The target was a deazaflavin-dependent nitroreductase from Actinomycetes.

Target sequence: MAYLRIDGKLIVIGSFAGADVNPAWVHNLRANPAAHVEIGTESFDVIARELPPAERDAAFPKITAAAPGFGDYQAKTTRVIPLFELQPTN

Starting antibody Fv, with VH and VL each numbered sequentially: VH: EVQLVESGGGLVQPDGSLRLSCAVSGYTFSPSYWHNWIRQAPGKGLEWVASVRVGDPPKYNPSVKGRITISRDDSKNTFYLQMNSLRAEDTAVYYCARTIFRHLSYSMDVWGQGTLVTVSS VL: DIQLTQSPSSLSASVGDRVTITCRASQSLDFLGSDSLNWYQQKPGKAPKLLIYAADRLQSGVPSRFSGSGSGTDFTLTISSLQPEDFATYYCQQSFLFPWTFGQGTKVEIK

The predicted pose of the binder on its target:
Amino acid sequence: MAYLRIDGKLIVIGSFAGADVNPAWVHNLRANPAAHVEIGTESFDVIARELPPAERDAAFPKITAAAPGFGDYQAKTTRVIPLFELQPTN
Amino acid sequence: EVQLVESGGGLVQPDGSLRLSCAVSGYTFSPSYWHNWIRQAPGKGLEWVASVRVGDPPKYNPSVKGRITISRDDSKNTFYLQMNSLRAEDTAVYYCARTIFRHLSYSMDVWGQGTLVTVSS
Amino acid sequence: DIQLTQSPSSLSASVGDRVTITCRASQSLDFLGSDSLNWYQQKPGKAPKLLIYAADRLQSGVPSRFSGSGSGTDFTLTISSLQPEDFATYYCQQSFLFPWTFGQGTKVEIK
């Protein structure tokens, strides 16, 4: 699961290994947004919020500015890759 | 046949300026490559300084932002590092390096031999 | 910023030994199922040379005694049978997020 921090928010990218379809975990997060994540040496519980189209479009250039490989990857696919904000529940 | 060759290093006084060049041969600039400056202070590790790519704004290490500018001259197939307000901690060997994207990651597959910059009064 | 911590900082080993060097990232380097972690070798007075890219892929022209492994935050460079020409400093480097960063280096000395 690819993730990065944008404007203090933890964003995950809804893709796996260049697949043309959303992976099963995207469907699982849409159905049940509560998740347990491990980041570095820490682990904590989150609520996943899928970014609406307007927020996704605003986040995209910030993501590609920080992680240029994501821009190169997205250019190779016609699927609009969903983004999720992971909001800590602590 | 791909080669990167640095030039422009030397002795410079504190608060001085210096421009480094990296001449590229065997290919031309395109969105396929980031071109980088990497530096290494004497006896120390490697530090990424700046990167440039066709179609993107330049990227800088926060430690050098505001004092250093990376740029390209496509007609000379050369990219540059302009360094201003130089300090003793900028003393290093400066390498230029090419980055390619493969297997969903970037790696620096071609390096120059380095040019020494010494900031000393 | 992503910090990379290498271990050990230096080591001595005999020709023929198996050597392992570790690199730990302050956050996952997993990008879409691939890890954006590279290994470089630098001999004294020379430019760095790419050994391993994408965590476990051997660069063309690099001897097969070098291998990379790991994922997420924990990565290992292995030299299966140390040779005299492997005296060098080894760096891991991440290319997932700007600013791109290197580990502090591991110096390998031959006994």
């Amino acid at each position: 699961m690819a993730y990065l921090r944008i404007d203090g928010k933890l964003i995950v990218i809804g893709s796996f290994a260049g697949a043309d379809v959303n992976p099963a975990w995207v469907h699982n997060l849409r159905a049940n947004p509560a998740a347990h994540v491990e980041i570095g040496t820490e682990s904590f519980d989150v609520i996943a919020r899928e970014l609406p189209p307007a927020e996704r479009d605003a986040a995209f250039p910030k993501i590609t500015a920080a992680a240029p490989g994501f821009g190169d990857y997205q250019a190779k696919t016609t699927r609009v890759i969903p983004l999720f904000e992971l909001q800590p529940t602590n | 046949e791909v080669q990167l060759v640095e030039s422009g290093g030397g002795l410079v006084q504190p608060d001085g300026s210096l421009r480094l060049s990296c001449a590229v041969s065997g290919y031309t600039f395109s969105p396929s490559y980031w071109h980088n400056w990497i530096r290494q202070a004497p006896g120390k590790g490697l530090e990424w300084v700046a990167s440039v790519r066709v179609g993107d704004p330049p990227k800088y290490n926060p430690s050098v932002k505001g004092r250093i500018t990376i740029s390209r001259d496509d007609s000379k197939n050369t990219f540059y590092l302009q360094m201003n307000s130089l300090r003793a901690e900028d003393t290093a060997v400066y390498y230029c390096a090419r980055t390619i994207f493969r297997h969903l990651s970037y790696s620096m597959d071609v390096w120059g031999q380095g040019t020494l910059v010494t900031v000393s009064s | 910023d992503i910090q990379l911590t290498q271990s050990p900082s230096s080591l001595s080993a005999s020709v023929g030994d198996r050597v392992t060097i570790t690199c730990r990232a302050s956050q996952s380097l997993d990008f879409l199922g691939s890890d954006s972690l590279n290994w470089y070798q630098q001999k004294p007075g020379k430019a760095p040379k790419l050994l391993i890219y994408a965590a476990d892929r051997l660069q063309s022209g690099v001897p097969s005694r070098f291998s990379g492994s790991g994922s997420g935050t924990d990565f290992t460079l292995t030299i299966s049978s140390l040779q005299p020409e492997d005296f060098a400093t080894y760096y891991c480097q991440q290319s997932f997020l700007f600013p791109w960063t290197f580990g502090q280096g591991t110096k390998v000395e031959i006994k």

All structures and outcomes were computed rather than measured, with each effect judged by comparing predicted interfaces.

## Mutant 1: Two tyrosines

All told, VH W34Y + VL F98Y was predicted to bind more weakly than the starting design. VH Trp34 and VL Phe98 had both rested against target Pro68, and the latter shared a backbone hydrogen bond with target Ala66. The mutant could not be placed reliably, leaving it unclear whether the smaller VH ring or the added hydroxyls mattered.

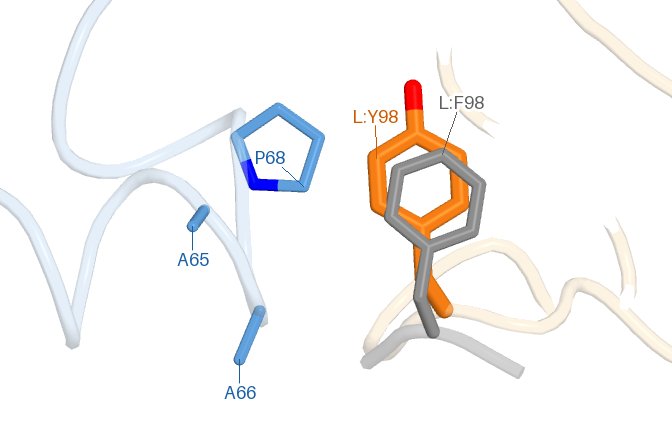
VL F98Y near target Ala65, Ala66 and Pro68, with the old side chain gray, the new one orange and target residues blue. The close-ups each come from a single predicted structure, whose polar contacts are dashed; only those that persist from model to model count as bonds in the text.

## Mutant 2: Two charged positions

In simulations, VH R53N + VL D30W was predicted to bind less favorably than the starting design. VH Arg53 had formed a salt bridge with target Asp72, whereas VL Asp30 only grazed target Met1 and Ala2. Neutral asparagine cannot preserve that charge pairing, a plausible cost, although no dependable structure emerged.

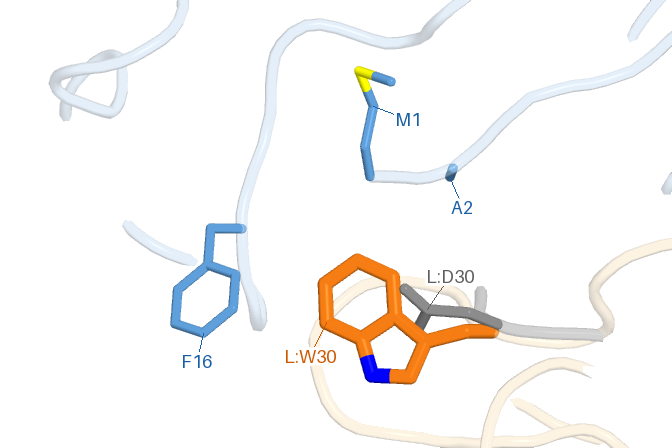
VL D30W, overlaid on the earlier pose, near target Met1, Ala2 and Phe16.

## Mutant 3: Two VL phenylalanines

Once VL F31L + F96Y was introduced, the antibody became a weaker predicted binder. VL Phe31 had covered target Gly69 and Phe70, while VL Phe96 lightly touched target Tyr3 and Ala66 through Pro68. Leucine offers no flat aromatic face, but the mutant's position was too uncertain to establish a cause.

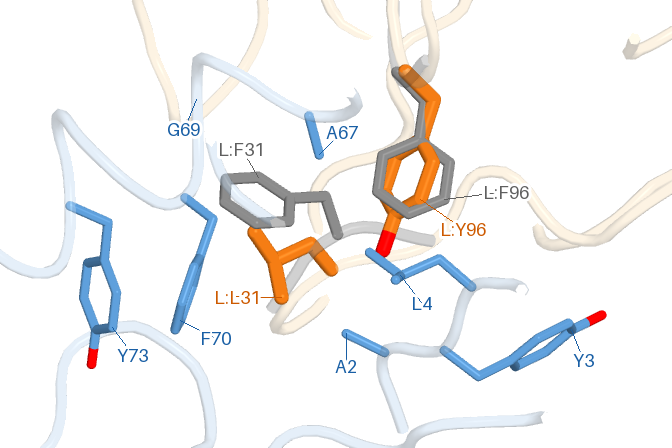
VL F31L + F96Y, overlaid on the earlier pose, near target Tyr3, Gly69 and Phe70.

## Mutant 4: Aromatics in both CDR3 loops

Overall, VH F101R + VL F98L + VL W100Y was expected to bind more weakly. VH Phe101 had lain against target Gly69 and Asp72; VL Phe98 and, marginally, VL Trp100 met target Pro68. Arginine could in principle pair with the aspartate, but no trustworthy pose supported this.

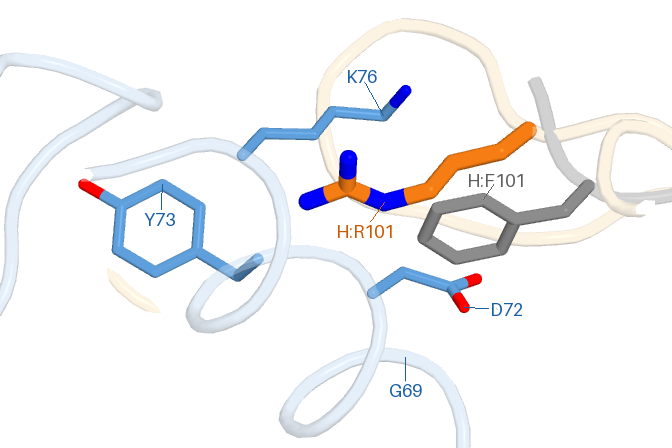
VH F101R near target Gly69, Asp72, Tyr73 and Lys76.

## Mutant 5: VL positions 33 and 98

In simulations, VL G33D + F98L was predicted to bind far more favorably than the starting design. VL Asp33 brushed target Phe16 and Ala17, where glycine had reached only Phe16. VL Leu98 retained the backbone bond to target Ala66 and the packing on Pro68, so neither required an aromatic ring. VH Tyr106 gained a hydrogen bond to the target Gly69 backbone. These modest differences only partly explained the large gain. Both changes were carried forward.

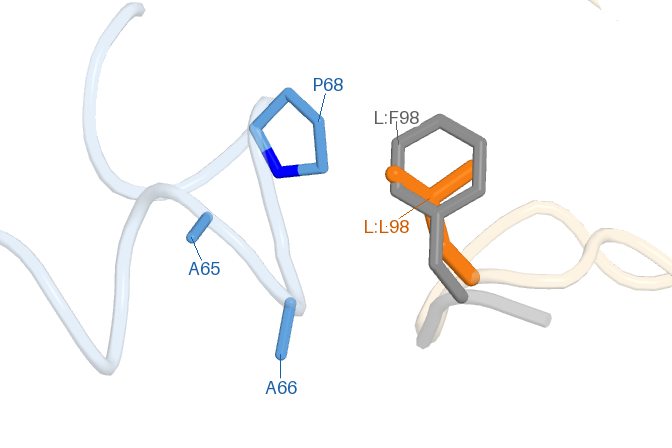
VL F98L near target Ala65, Ala66 and Pro68.

## Mutant 6: Larger VL side chains

With VL S28L + F31W + F96Y added, the antibody became a weaker predicted binder. VL Leu28 reached target Tyr3 and Ile39, VL Trp31 exchanged target Ile13 for Ala2 and Tyr73, and VL Tyr96 hydrogen-bonded to the target Tyr3 backbone. However, VL Gln27 lost its own bond and packing with that tyrosine, suggesting that new contacts displaced useful ones.

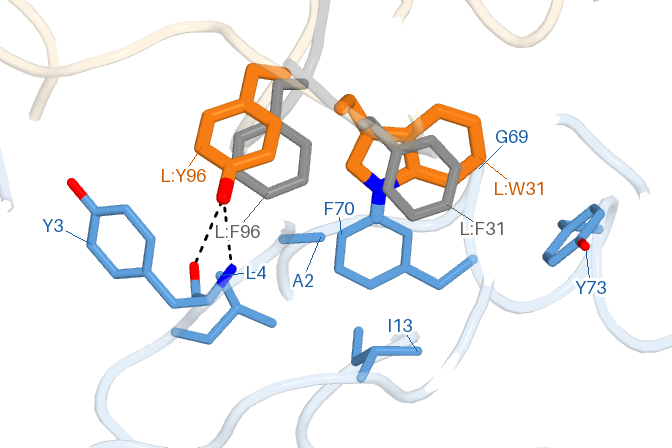
VL F31W + F96Y near target Ala2, Tyr3, Phe70 and Tyr73.

## Mutant 7: VH positions 104 and 106

All told, VH L104A + Y106K was predicted to bind far more weakly. VH Leu104 had contacted target Ala17 and Tyr73. VH Tyr106 had both packed against and hydrogen-bonded to target Pro68, Gly69 and Asp72. Lysine probably could not reproduce that dual role, although the complex was poorly defined and neither change was tested alone.

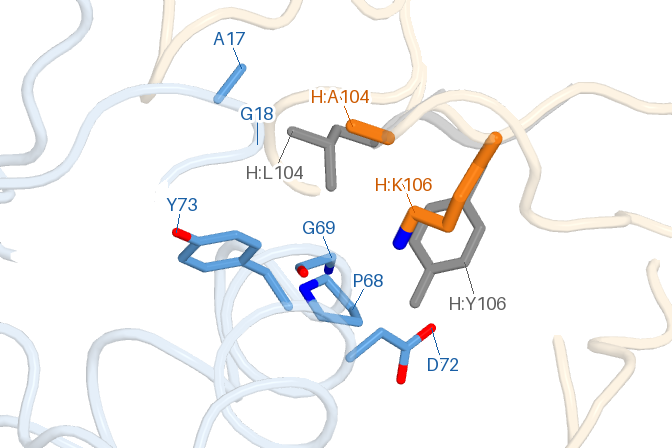
VH L104A + Y106K, overlaid on the earlier pose, near target Ala17, Pro68, Asp72 and Tyr73.

## Mutant 8: Two asparagines

The VH G55N + L104N mutant was computed to bind more favorably than the best design so far. VH position 55 made no persistent contact before or after. VH Asn104 kept target Tyr73 but released Ala17, while VL Phe96 gained packing against target Ala67. A polar amide may suit this spot, though the contacts offered no clear explanation. Both changes were kept.

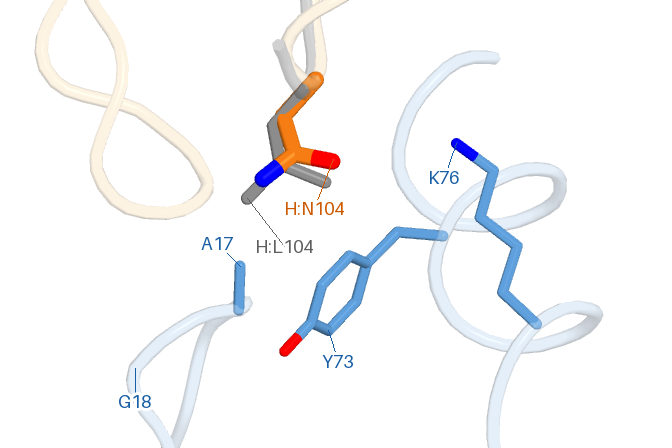
VH L104N near target Ala17, Gly18, Tyr73 and Lys76.

## Mutant 9: VL positions 30 and 32

Once VL D30V + L32Y was introduced, predicted binding became much weaker. VL Val30 lost the aspartate's faint contact with the target's N-terminus. VL Leu32 had leaned on target Phe70 and Tyr73, but tyrosine lay against Ser15, Phe16 and Ala17 instead. VL Phe96 also lost target Ala67. Leaving the helix's aromatic surface may have been costly.

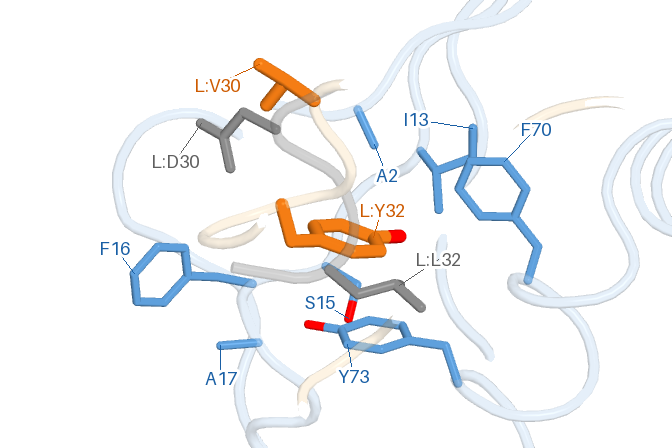
VL D30V + L32Y near target Ser15, Phe16, Phe70 and Tyr73.

## Mutant 10: VH positions 101 and 104

On balance, VH F101M + N104I was expected to bind more weakly. VH Met101 preserved contact with target Gly69 and Asp72, and VH Ile104 added target Ala17. Yet packing disappeared between VH Tyr106 and target Asp72, VL Phe31 and target Gly69, and VL Phe96 and target Ala67. The cost therefore seemed to lie beyond the changed residues.

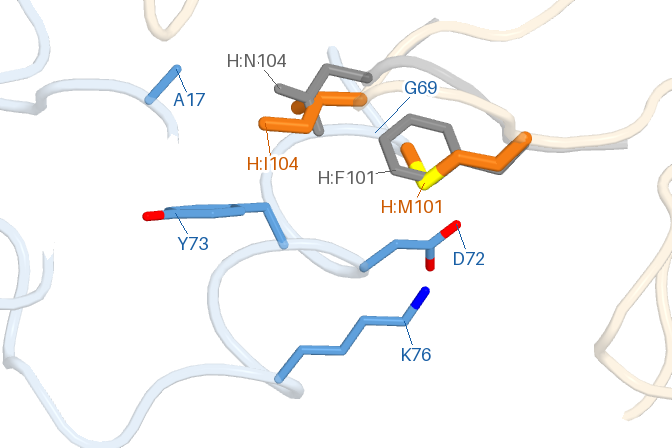
VH F101M + N104I near target Ala17, Gly69, Asp72 and Tyr73.

## Mutant 11: A methionine and two tryptophans

In simulations, VH N104M + VL L32W + VL L98W was predicted to bind far less favorably than the best design so far. Each new side chain touched more of the target: VH Met104 added Ala17, VL Trp32 added Ile13, Ser15 and Phe16, and VL Trp98 pressed against Ala66. But VH Trp34 lost target Pro68, and VH Tyr106 lost its bond to target Gly69 and its packing against Asp72. The extra bulk may have pushed VH away from the helix.

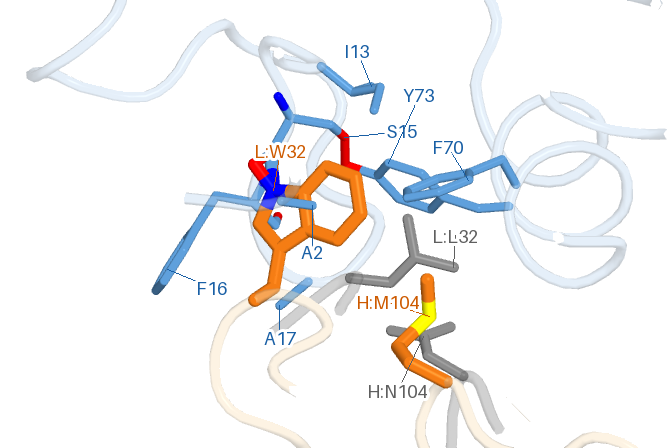
VH N104M + VL L32W near target Ile13, Ser15, Ala17 and Tyr73.

## Mutant 12: Leucine, phenylalanine and lysine

With VH N104L + VL L32F + VL L98K in place, the antibody became a much weaker predicted binder. VH Asn104 and VL Leu32 had shared target Tyr73, and VL Leu98 had covered target Pro68. Burying a charge against proline would be unfavorable, but without a reliable structure this remained conjecture.

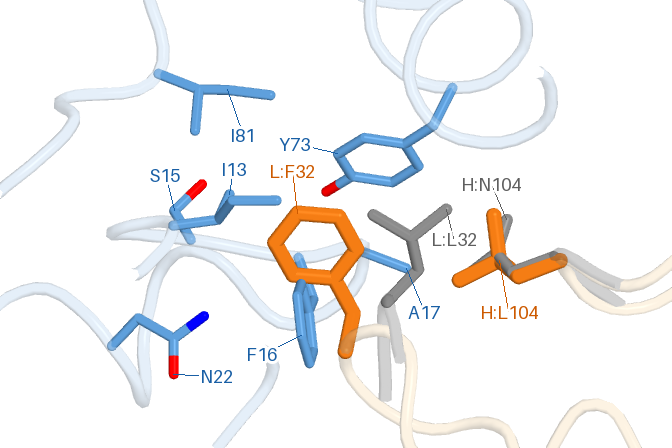
VH N104L + VL L32F, overlaid on the earlier pose, near target Phe16, Ala17 and Tyr73.

## Mutant 13: VL positions 30, 97 and 98

Altogether, VL D30G + L97K + L98S was predicted to bind far more weakly. VL Asp30 had been peripheral, but the two leucines had covered target Leu4, Ala66, Ala67 and Pro68. Lysine and serine probably suited this nonpolar patch poorly, though their contacts could not be determined.

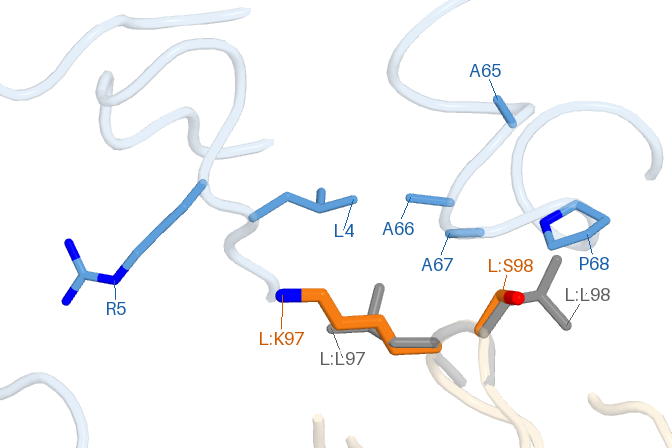
VL L97K + L98S, overlaid on the earlier pose, near target Leu4, Ala66, Ala67 and Pro68.

## Mutant 14: Three CDR-L1 positions

In the modelled complex, VL S28E + F31P + L32Y was expected to bind more favorably than the best design so far. Unlike the serine, VL Glu28 hydrogen-bonded to the backbone of target Met1 and Ala2. VL Pro31 gave up target Gly69 and Phe70 for Ala2 and a hydrogen bond from its own backbone to target Ser15. VL Tyr32 covered target Gly69, Phe70 and Tyr73 and bonded to the Phe70 backbone, while VL Asp33 gained bonds to the backbone of target Phe16 and Ala17.

The same tyrosine had lain elsewhere in mutant 9, so proline may have freed space or reshaped the loop for it. All three changes were carried forward.

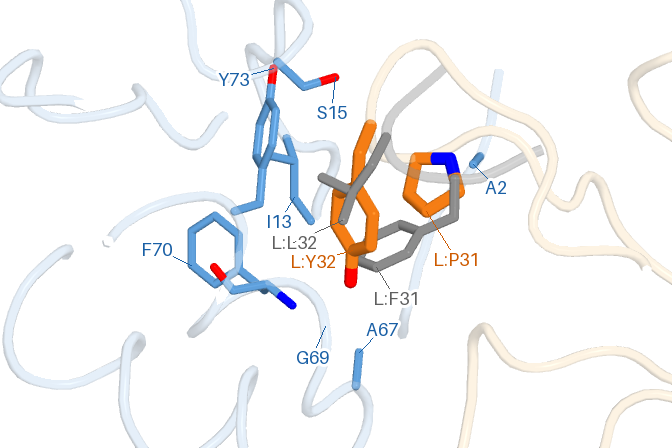
VL F31P + L32Y near target Ala2, Ser15, Gly69, Phe70 and Tyr73.

## Mutant 15: VL positions 32 and 97

Once VL Y32S + L97F was introduced, the antibody became a far weaker predicted binder. VL Ser32 left the helix for target Ser15 and Phe16, while VL Phe97 kept target Leu4 and added Ala67. VH Phe101 lost target Gly69, and VH Tyr106 lost its bonds to the target backbone. Serine was perhaps too small to brace the helix.

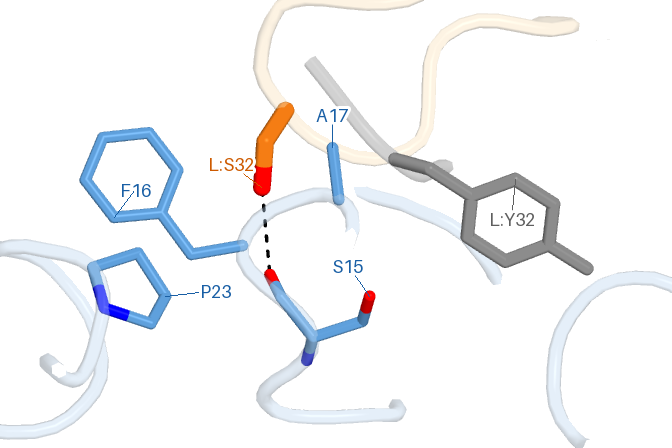
VL Y32S near target Ser15, Phe16 and Ala17, with the old binder overlaid on the new pose.

## Mutant 16: Two leucines

All told, VL Y32L + F96L was expected to bind more weakly. VL Leu32 retained the tyrosine's packing partners but, lacking a hydroxyl, lost the bond to target Phe70. VL Leu96 met target Phe70 in place of Tyr3 and Ala67, and VL Glu28 lost packing against target Ala2. Either change could have been responsible.

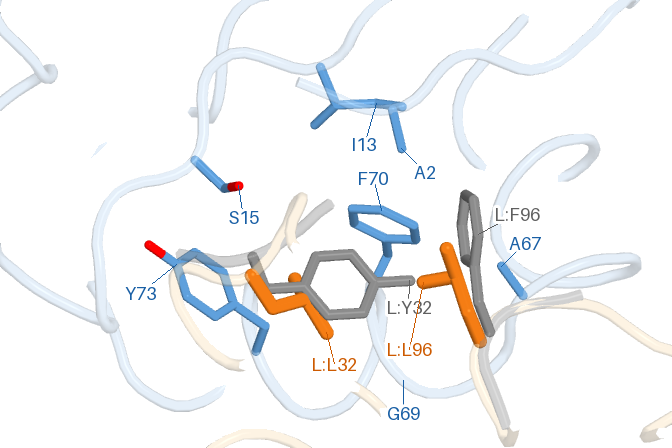
VL Y32L + F96L near target Ala67, Gly69, Phe70 and Tyr73.

## What the predictions favored

The best design overall was mutant 14, predicted to bind far more favorably than the start. It carried VH G55N + L104N and VL S28E + F31P + L32Y + G33D + F98L.

Final sequence: VH: EVQLVESGGGLVQPDGSLRLSCAVSGYTFSPSYWHNWIRQAPGKGLEWVASVRVNDPPKYNPSVKGRITISRDDSKNTFYLQMNSLRAEDTAVYYCARTIFRHNSYSMDVWGQGTLVTVSS VL: DIQLTQSPSSLSASVGDRVTITCRASQELDPYDSDSLNWYQQKPGKAPKLLIYAADRLQSGVPSRFSGSGSGTDFTLTISSLQPEDFATYYCQQSFLLPWTFGQGTKVEIK

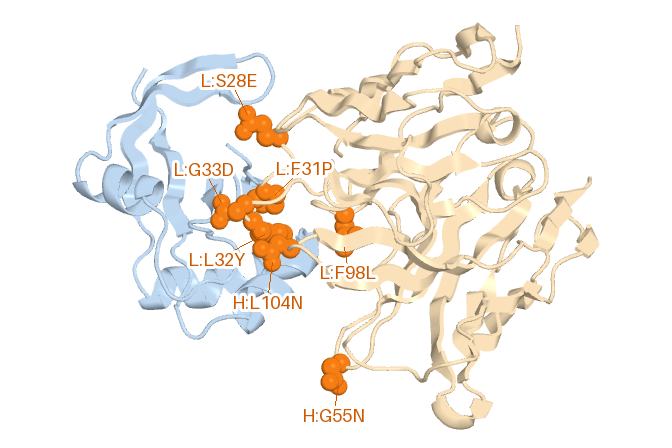
The final complex, with the target pale blue, the binder pale orange and side chains differing from the start as orange spheres.

The predictions favored a binder centered on the target helix from Pro68 to Tyr73. Aromatic VH Trp34, Phe101 and Tyr106 and VL Tyr32 covered it, with both tyrosines also bonding to its backbone. VH Arg53 supplied a positive charge for target Asp72, and polar VH Asn104 bonded to target Lys76. Nonpolar VL Phe96, Leu97 and Leu98 suited the patch around target Leu4, Ala67 and Pro68. Acidic VL Glu28 and Asp33, flanking VL Pro31, engaged backbone in the target's loops.

Because changes always came in groups, individual preferences remained inferences. The predictions disfavored combinations that removed VH Arg53 or the helix-facing aromatics, put lysine or serine in place of the VL CDR3 leucines, or installed tryptophans at VL 32 and 98. Extra contacts did not pay when they came with a loss of existing ones along the helix.